A nanobody against an MqsA family antitoxin

The surface covered by this nanobody ran from a stretch of β-strands onto neighbouring helices, mixing hydrophobic side chains with charges of both signs. It belongs to a type II toxin-antitoxin system MqsA family antitoxin from a Deltaproteobacteria bacterium. All structures were modelled, and every effect on binding was a computational judgement of the predicted interface, not a measurement.

Target sequence: MKTCPTCGKGTLTRKTQRQQFRYQGKSLRYAQPGWWCAVCREGVLETGDMEETERLLYDFRATVDGYLTRAEMRRIRKKLGLTQAQAGALFGGGHNAFSRYESGAARPPKSTDALLRLLDTHPALLHEIPHGKAA

Starting nanobody: EVQLVESGGGLVQTGGSLRLSCTASGSISDFDFMGWYRQVPGTQYELVAGIYSGGSKNYEDSVKGRFTISRDNAKNTLYLQMNSLKPEDTGMYYCAGIDRETLEESWGQGTQVTVSS

Computed backbone of the complex, before any changes:
Amino acid sequence: MKTCPTCGKGTLTRKTQRQQFRYQGKSLRYAQPGWWCAVCREGVLETGDMEETERLLYDFRATVDGYLTRAEMRRIRKKLGLTQAQAGALFGGGHNAFSRYESGAARPPKSTDALLRLLDTHPALLHEIPHGKAA
Amino acid sequence: EVQLVESGGGLVQTGGSLRLSCTASGSISDFDFMGWYRQVPGTQYELVAGIYSGGSKNYEDSVKGRFTISRDNAKNTLYLQMNSLKPEDTGMYYCAGIDRETLEESWGQGTQVTVSS
Repeated sequence: MKTCPTCGKGTLTRKTQRQQFRYQGKSLRYAQPGWWCAVCREGVLETGDMEETERLLYDFRATVDGYLTRAEMRRIRKKLGLTQAQAGALFGGGHNAFSRYESGAARPPKSTDALLRLLDTHPALLHEIPHGKAA
Repeated sequence: EVQLVESGGGLVQTGGSLRLSCTASGSISDFDFMGWYRQVPGTQYELVAGIYSGGSKNYEDSVKGRFTISRDNAKNTLYLQMNSLKPEDTGMYYCAGIDRETLEESWGQGTQVTVSS
């Protein structure tokens, strides 16, 4: 039933607890739904509990590592007037690449990230990039 | 940078209802997470209800079935419907969110909710 498996002393209750995630000297506070022990404050997470917070933690690690967040990538792509498929054709990775980058299913190559940052500042340079034989 | 402004607090009798609103100066869709926190004097902030950009909603056990969080992107507003209020619900309620681009946390100024016996 609900005895805490970590400490054996508390009862797990269903709630959302503020957590701190540390990564390379930076930290993010976030809200984590789950089963939480009032005594030791350890938690047990169900599959659905992690879905939203994993995306948030993905963005945090990306920011600390010098990569764009999912939302920044989407904003820059739209600023350039590109669909996800067009961006994949232009920057490489195929028609599904930007869908995966913007959902957090894959991290873009560093070169793609750097190019997007440059184009965010200098969008006219988009016309300097050779277009492949994309459809 | 984004400002959050709460409203709808006030004095209400036990069993009454209040609806809190939180309006963002930018777009509420810019937040990956938004939530309502409350603080009873002398205590830490506790998350009362939260909503992620994907639509997942989370509630503190003591408010489940009585409080409902929702958002209306067209009106750029986060809501907290509070029903069957108890004196234990008394506190300062804050709207807060995590920006999906910068990951910075923004907090409103708070709105007082007081539930009398």

Residues are numbered sequentially along each chain, without an antibody numbering scheme. At the start, the binder's framework lay against the target's strands, CDR2 reached from strand to helix, and CDR3 lay on the helices. Each candidate carried substitutions in the binder and was compared with the reference, the best design up to that point.

Gly54→Lys in CDR2 decreased predicted affinity. The glycine had made no steady contact, and the lysine candidate could not be placed with confidence. In the earlier pose, lysine would lie near target Glu51, Glu52 and Arg55, where its length or the nearby arginine may have outweighed any attraction to the acids.

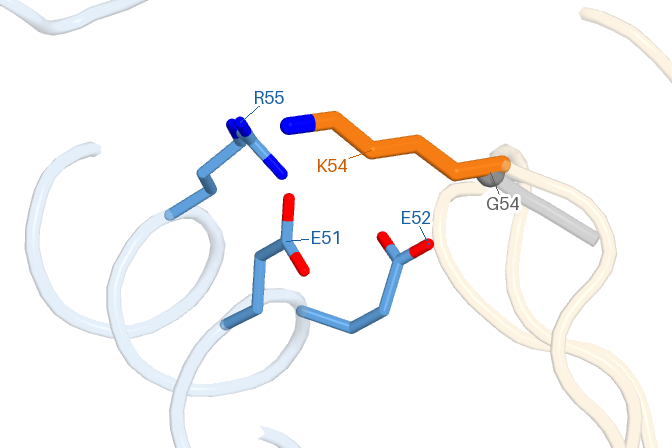
Gly54→Lys laid onto the earlier pose near target Glu51, Glu52 and Arg55, with the old residue gray, the new one orange and the target blue. Each close-up shows one of several predicted models, with close polar atoms joined by dashes; the text counts only contacts that most of the models share.

With Leu103→Ile in CDR3, predicted affinity increased greatly, and this candidate became the reference. Leucine had rested on target Asp59 and Phe60. Isoleucine kept both and also reached Leu28, Leu56, Thr63 and Thr69. Since the two are isomers, the gain probably came from shape, with branching nearer the backbone fitting this largely nonpolar patch more closely.

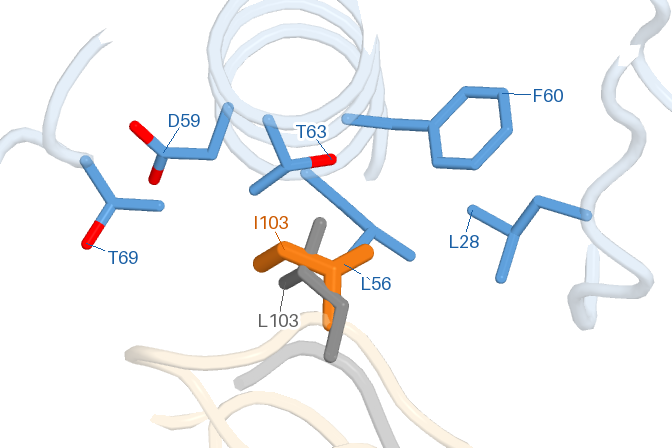
Leu103→Ile among target Leu28, Leu56, Asp59, Phe60, Thr63 and Thr69.

Gly54→Ser together with Arg100→Gly in CDR3 increased predicted affinity, and both were carried forward. The serine only grazed target Glu52 and Arg55. Glycine gave up the arginine's contact with target Ala71 but kept its backbone hydrogen bond to Thr69. In CDR1, binder Asp30 gained contact with target Ala71 and a salt bridge to Arg74, while binder Asp32 met target Leu56. Binder Ile103 lost Leu56, and binder Glu101 lost a backbone bond to Thr69. Removing a positive charge near the target's arginines may have helped, but neither substitution was tested alone.

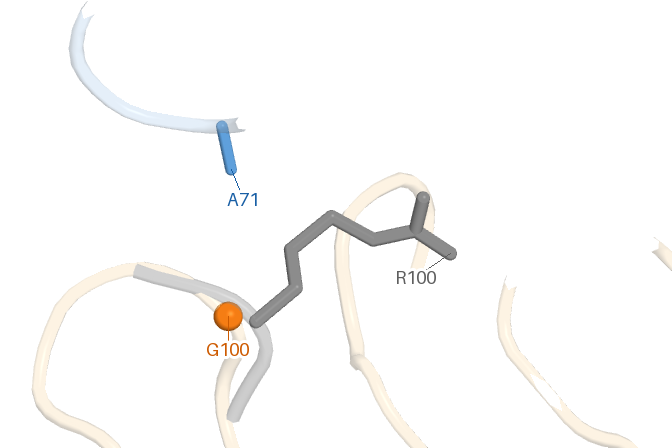
Arg100→Gly beside target Ala71.

Asp32→Glu left predicted affinity essentially unchanged, so the reference stayed. Either acid touched target Leu56, sat near the like-charged Asp59 and formed a salt bridge with Arg70. The site apparently had room for an extra methylene.

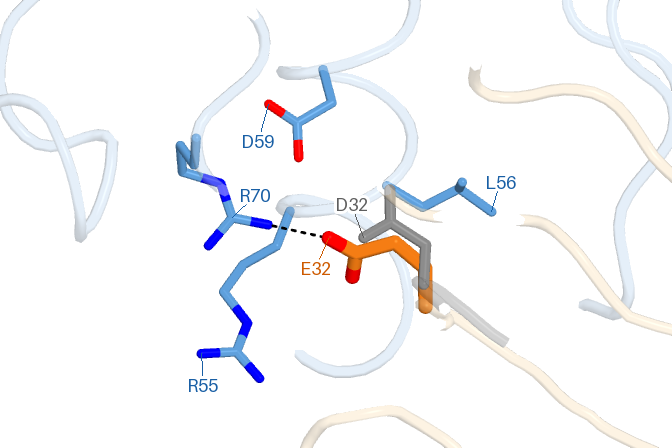
Asp32→Glu with target Arg55, Leu56, Asp59 and Arg70.

Predicted affinity decreased with the reversion Ile103→Leu. Where isoleucine had touched target Leu28, Asp59, Phe60, Thr63 and Thr69, leucine met only Leu56 and Asp59. The preference for isoleucine thus held in a second background.

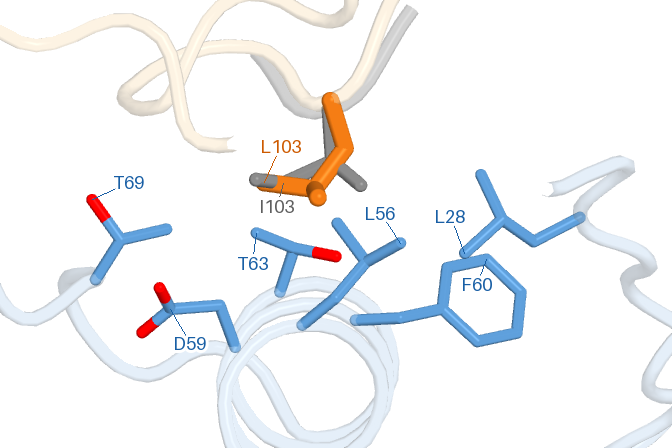
Ile103→Leu among target Leu28, Leu56, Asp59, Phe60, Thr63 and Thr69.

Combining Asp30→Asn with Tyr52→Asp in CDR2 decreased predicted affinity sharply, and no reliable binding mode emerged. Asparagine lacked the charge for the salt bridge to target Arg74. The tyrosine had hydrogen-bonded to the backbone of target Ala31 and leaned on Pro33 and Glu52, so its replacement traded a broad ring for a short acid beside another acid. Either could have done the damage.

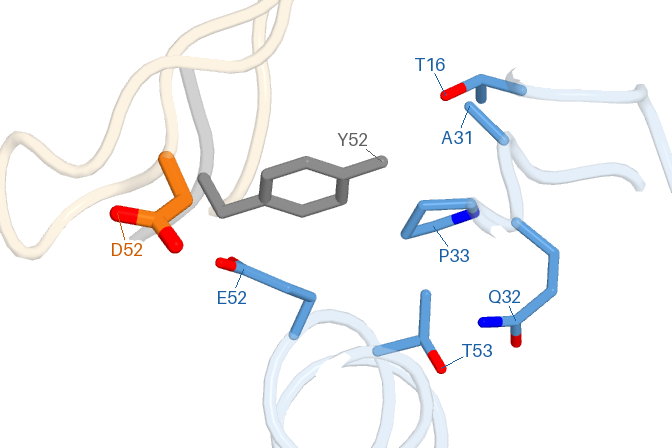
Tyr52→Asp laid onto the earlier pose near target Ala31, Pro33 and Glu52.

The CDR3 pair Ile98→Leu and Glu101→Lys also brought a large decrease in predicted affinity. Leucine touched target Leu56 as isoleucine had. Glu101 had lain against target Ala71, Glu72 and Arg75, forming a salt bridge with the arginine, whereas lysine kept contact with Glu72 and faced Arg75 with a like charge. The bridge from binder Asp30 to target Arg74 and the contact of binder Ile103 with target Thr63 went too. Charge reversal seemed the likelier cause, although it was not isolated.

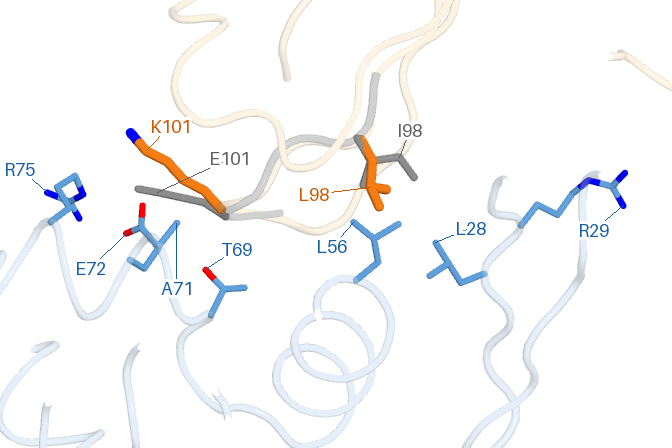
Glu101→Lys and Ile98→Leu with target Leu56, Ala71, Glu72 and Arg75.

Gly100→Ala made no appreciable difference to predicted affinity and was not adopted. The backbone bond to target Thr69 survived. Binder Glu101 regained its own bond to Thr69 and binder Ile103 its contact with Leu56, while binder Asp30 let go of target Ala71 and Arg74. These shifts may have cancelled out.

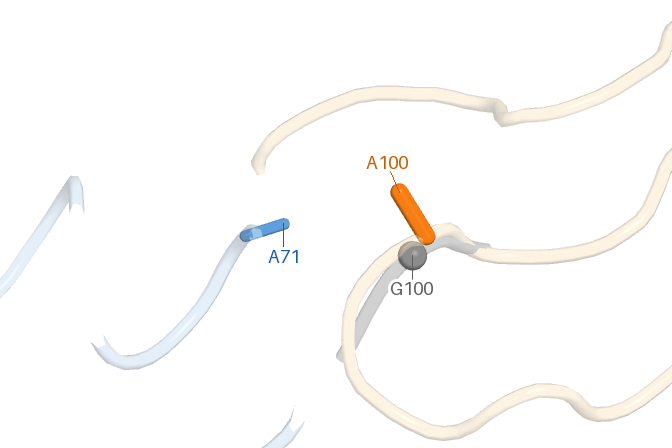
Gly100→Ala beside target Ala71.

For Asp32→Trp, the predicted decrease in affinity was large. Tryptophan still touched target Leu56 and removed the like-charge pairing with Asp59, but it forfeited the salt bridge to Arg70. Since glutamate had been tolerated, this position probably needed an acid, though the ring's bulk may also have hurt.

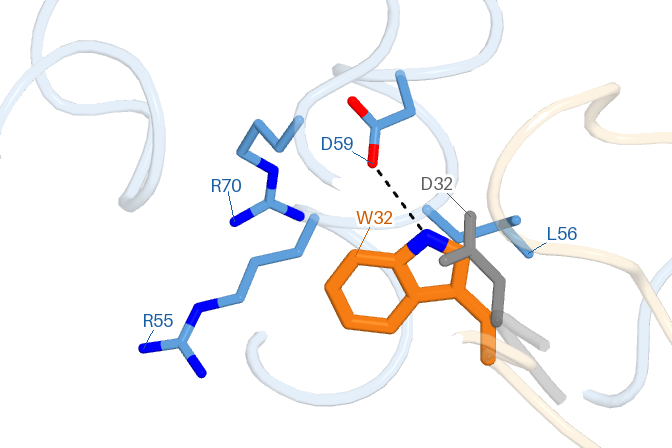
Asp32→Trp with target Arg55, Leu56, Asp59 and Arg70.

Tyr52→His and Ser56→Gln, both in CDR2, decreased predicted affinity steeply and left the complex without a dependable model. Histidine offered a smaller, more polar ring than the tyrosine that had reached the backbone of target Ala31. Glutamine lengthened a side chain that had hydrogen-bonded to target Glu52. Their separate effects could not be read.

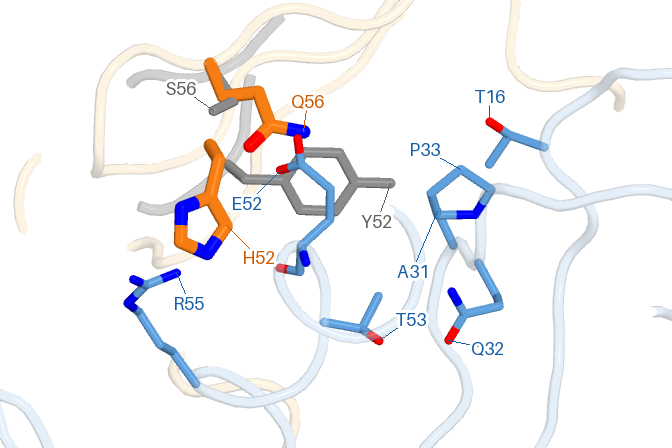
Tyr52→His and Ser56→Gln laid onto the earlier pose near target Ala31, Pro33, Glu52 and Arg55.

When Asp30→Ser accompanied Glu101→Arg, predicted affinity decreased greatly. Serine made no lasting contact where aspartate had bridged to target Arg74. The new arginine formed a salt bridge with target Glu72, but sat close to the like-charged Arg75. Binder Asp32 also lost target Arg70, and framework Tyr37 lost a hydrogen bond to target Arg18. Pairing with the target's acid apparently could not repay the loss of its arginines as partners.

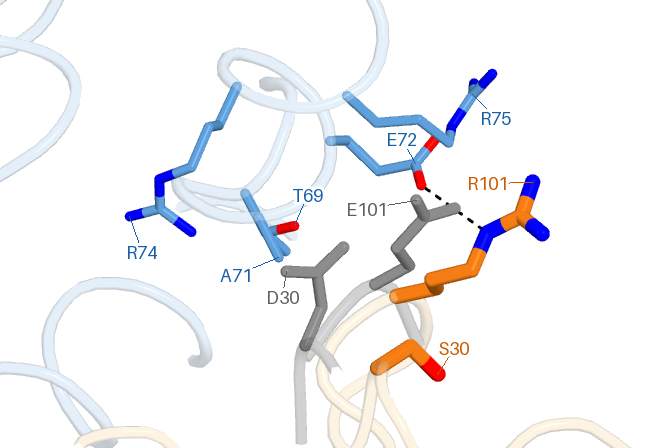
Glu101→Arg and Asp30→Ser with target Ala71, Glu72, Arg74 and Arg75.

Gly100→Leu with Glu105→Tyr, both in CDR3, caused a large decrease in predicted affinity, and the binder's position became uncertain. Glu105 had formed a salt bridge with target Arg18 on the strands, which tyrosine could not reproduce. Leucine added branched bulk where the backbone had bonded to target Thr69. Either change, or both, may have been responsible.

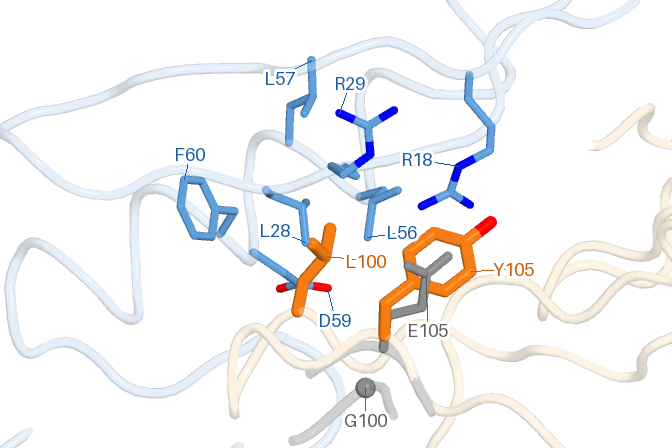
Gly100→Leu and Glu105→Tyr laid onto the earlier pose, with target Arg18, Leu28, Leu56 and Phe60.

Predicted affinity held about level with Ser56→Gly, and the reference was retained. The hydrogen bond to target Glu52 gave way to a faint contact, while binder Asp32 came against target Asp59. That hydrogen bond seemed to be worth little, perhaps because water could replace it.

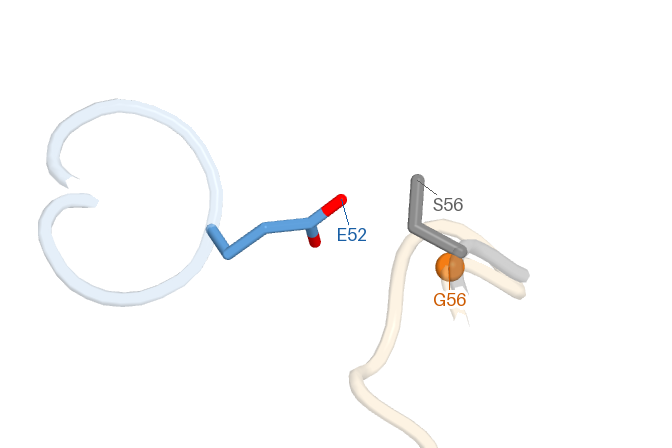
Ser56→Gly beside target Glu52.

The combination of Tyr52→Ile and Ile103→Met decreased predicted affinity severely and yielded no trustworthy pose. It removed the ring and hydroxyl next to target Ala31 and Pro33, and put a flexible, unbranched chain into the patch around target Leu28 and Phe60. Keeping both positions hydrophobic was not enough, though the blame could not be divided.

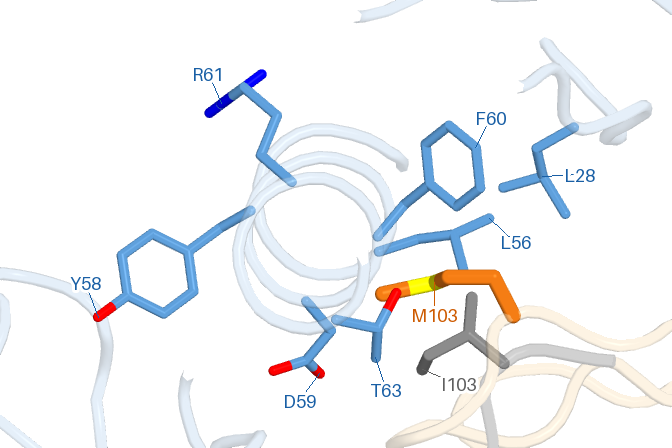
Ile103→Met laid onto the earlier pose among target Leu28, Leu56, Asp59, Phe60 and Thr63.

Tyr52→Trp increased predicted affinity and gave a new reference. Tryptophan dropped the hydrogen bond to target Ala31 and the contact with Pro33, lying instead along the helix at Glu52, Thr53 and Leu56. Binder Ser56 settled against target Glu52, while binder Asp32 left target Leu56 and binder Asp30 lost Ala71 and Arg74. The larger aromatic surface presumably outweighed those losses, and neither the tyrosine's hydrogen bond nor the Asp30 salt bridge was indispensable.

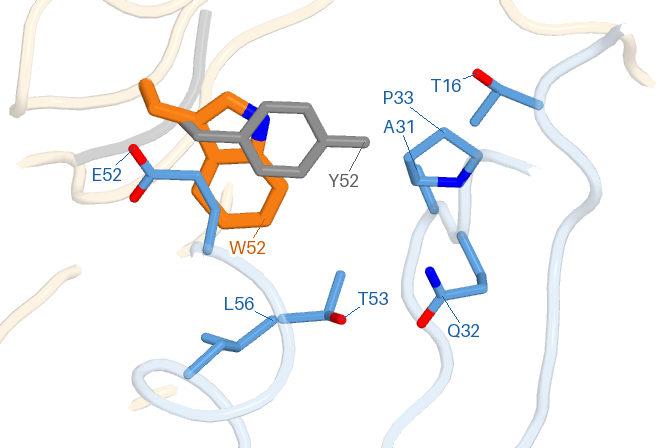
Tyr52→Trp with target Ala31, Pro33, Glu52, Thr53 and Leu56.

A large decrease in predicted affinity followed Gly100→Phe, for which no convincing complex was found. Glycine had bonded to target Thr69 through its backbone alone. Size cannot be the whole explanation, because arginine had once been accommodated here. More likely a rigid ring could not bend out of the way as that flexible chain could.

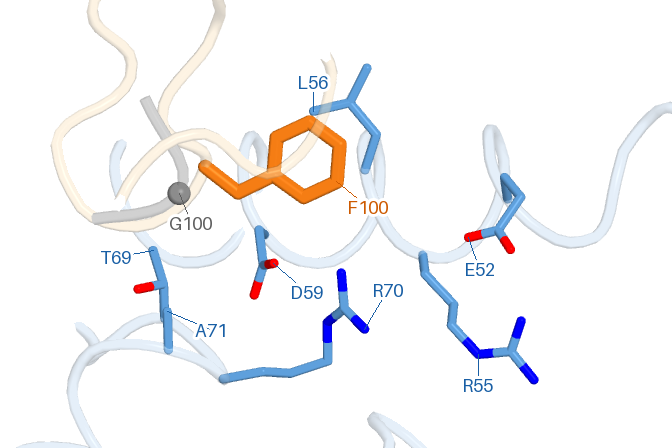
Gly100→Phe laid onto the earlier pose near target Leu56, Asp59, Thr69, Arg70 and Ala71.

Ser54→Tyr with Thr102→Ser in CDR3 decreased predicted affinity greatly, again without a well-defined pose. In the reference, Ser54 hydrogen-bonded to target Glu52, whereas Thr102 only brushed target Thr63. Crowding by tyrosine would fit the earlier result with lysine at position 54, but an effect of Thr102→Ser on the loop could not be excluded.

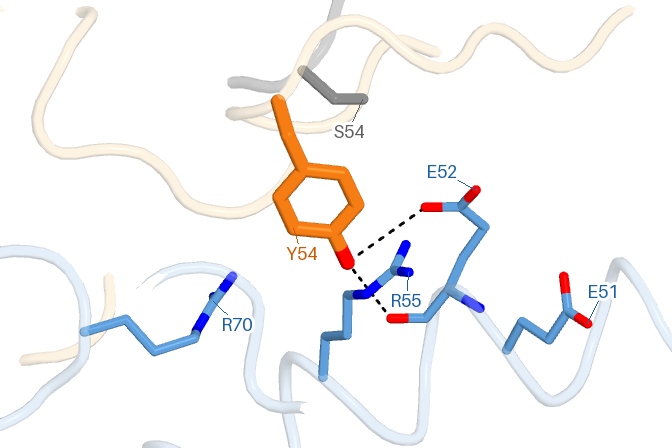
Ser54→Tyr laid onto the earlier pose near target Glu51, Glu52, Arg55 and Arg70.

The best design overall was the Tyr52→Trp candidate, which also carried Gly54→Ser, Arg100→Gly and Leu103→Ile. Its interface was modelled with confidence, and its predicted affinity was far above that of the starting nanobody.

Final nanobody: EVQLVESGGGLVQTGGSLRLSCTASGSISDFDFMGWYRQVPGTQYELVAGIWSSGSKNYEDSVKGRFTISRDNAKNTLYLQMNSLKPEDTGMYYCAGIDGETIEESWGQGTQVTVSS

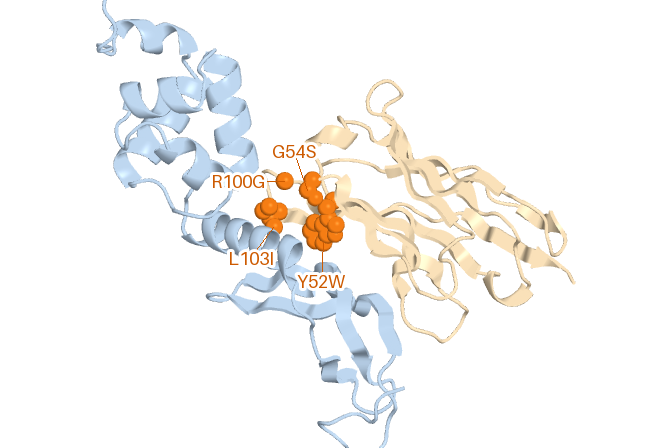
The whole final complex, with the target pale blue, the binder pale orange and side chains that differ from the start as orange spheres.

The predictions favored a binder that covered this target's nonpolar surface with closely fitting side chains. Position 103 did best as isoleucine, against target Leu28, Leu56, Phe60 and Thr63, and position 52 as tryptophan, along target Glu52, Thr53 and Leu56. Around these anchors, the models favored acids facing the target's arginines: aspartate or glutamate at binder position 32 for Arg70 and, on the evidence of paired substitutions only, glutamate at 101 for Arg75 and at 105 for Arg18.

Small residues suited the remaining positions, with glycine or alanine at 100 preserving the backbone bond to target Thr69, serine at 54, and serine or glycine at 56. The predictions argued against leucine at 103, tryptophan at 32, phenylalanine at 100 and lysine at 54. Less directly, they also disfavored a positive charge at 101 and anything smaller than tyrosine at 52.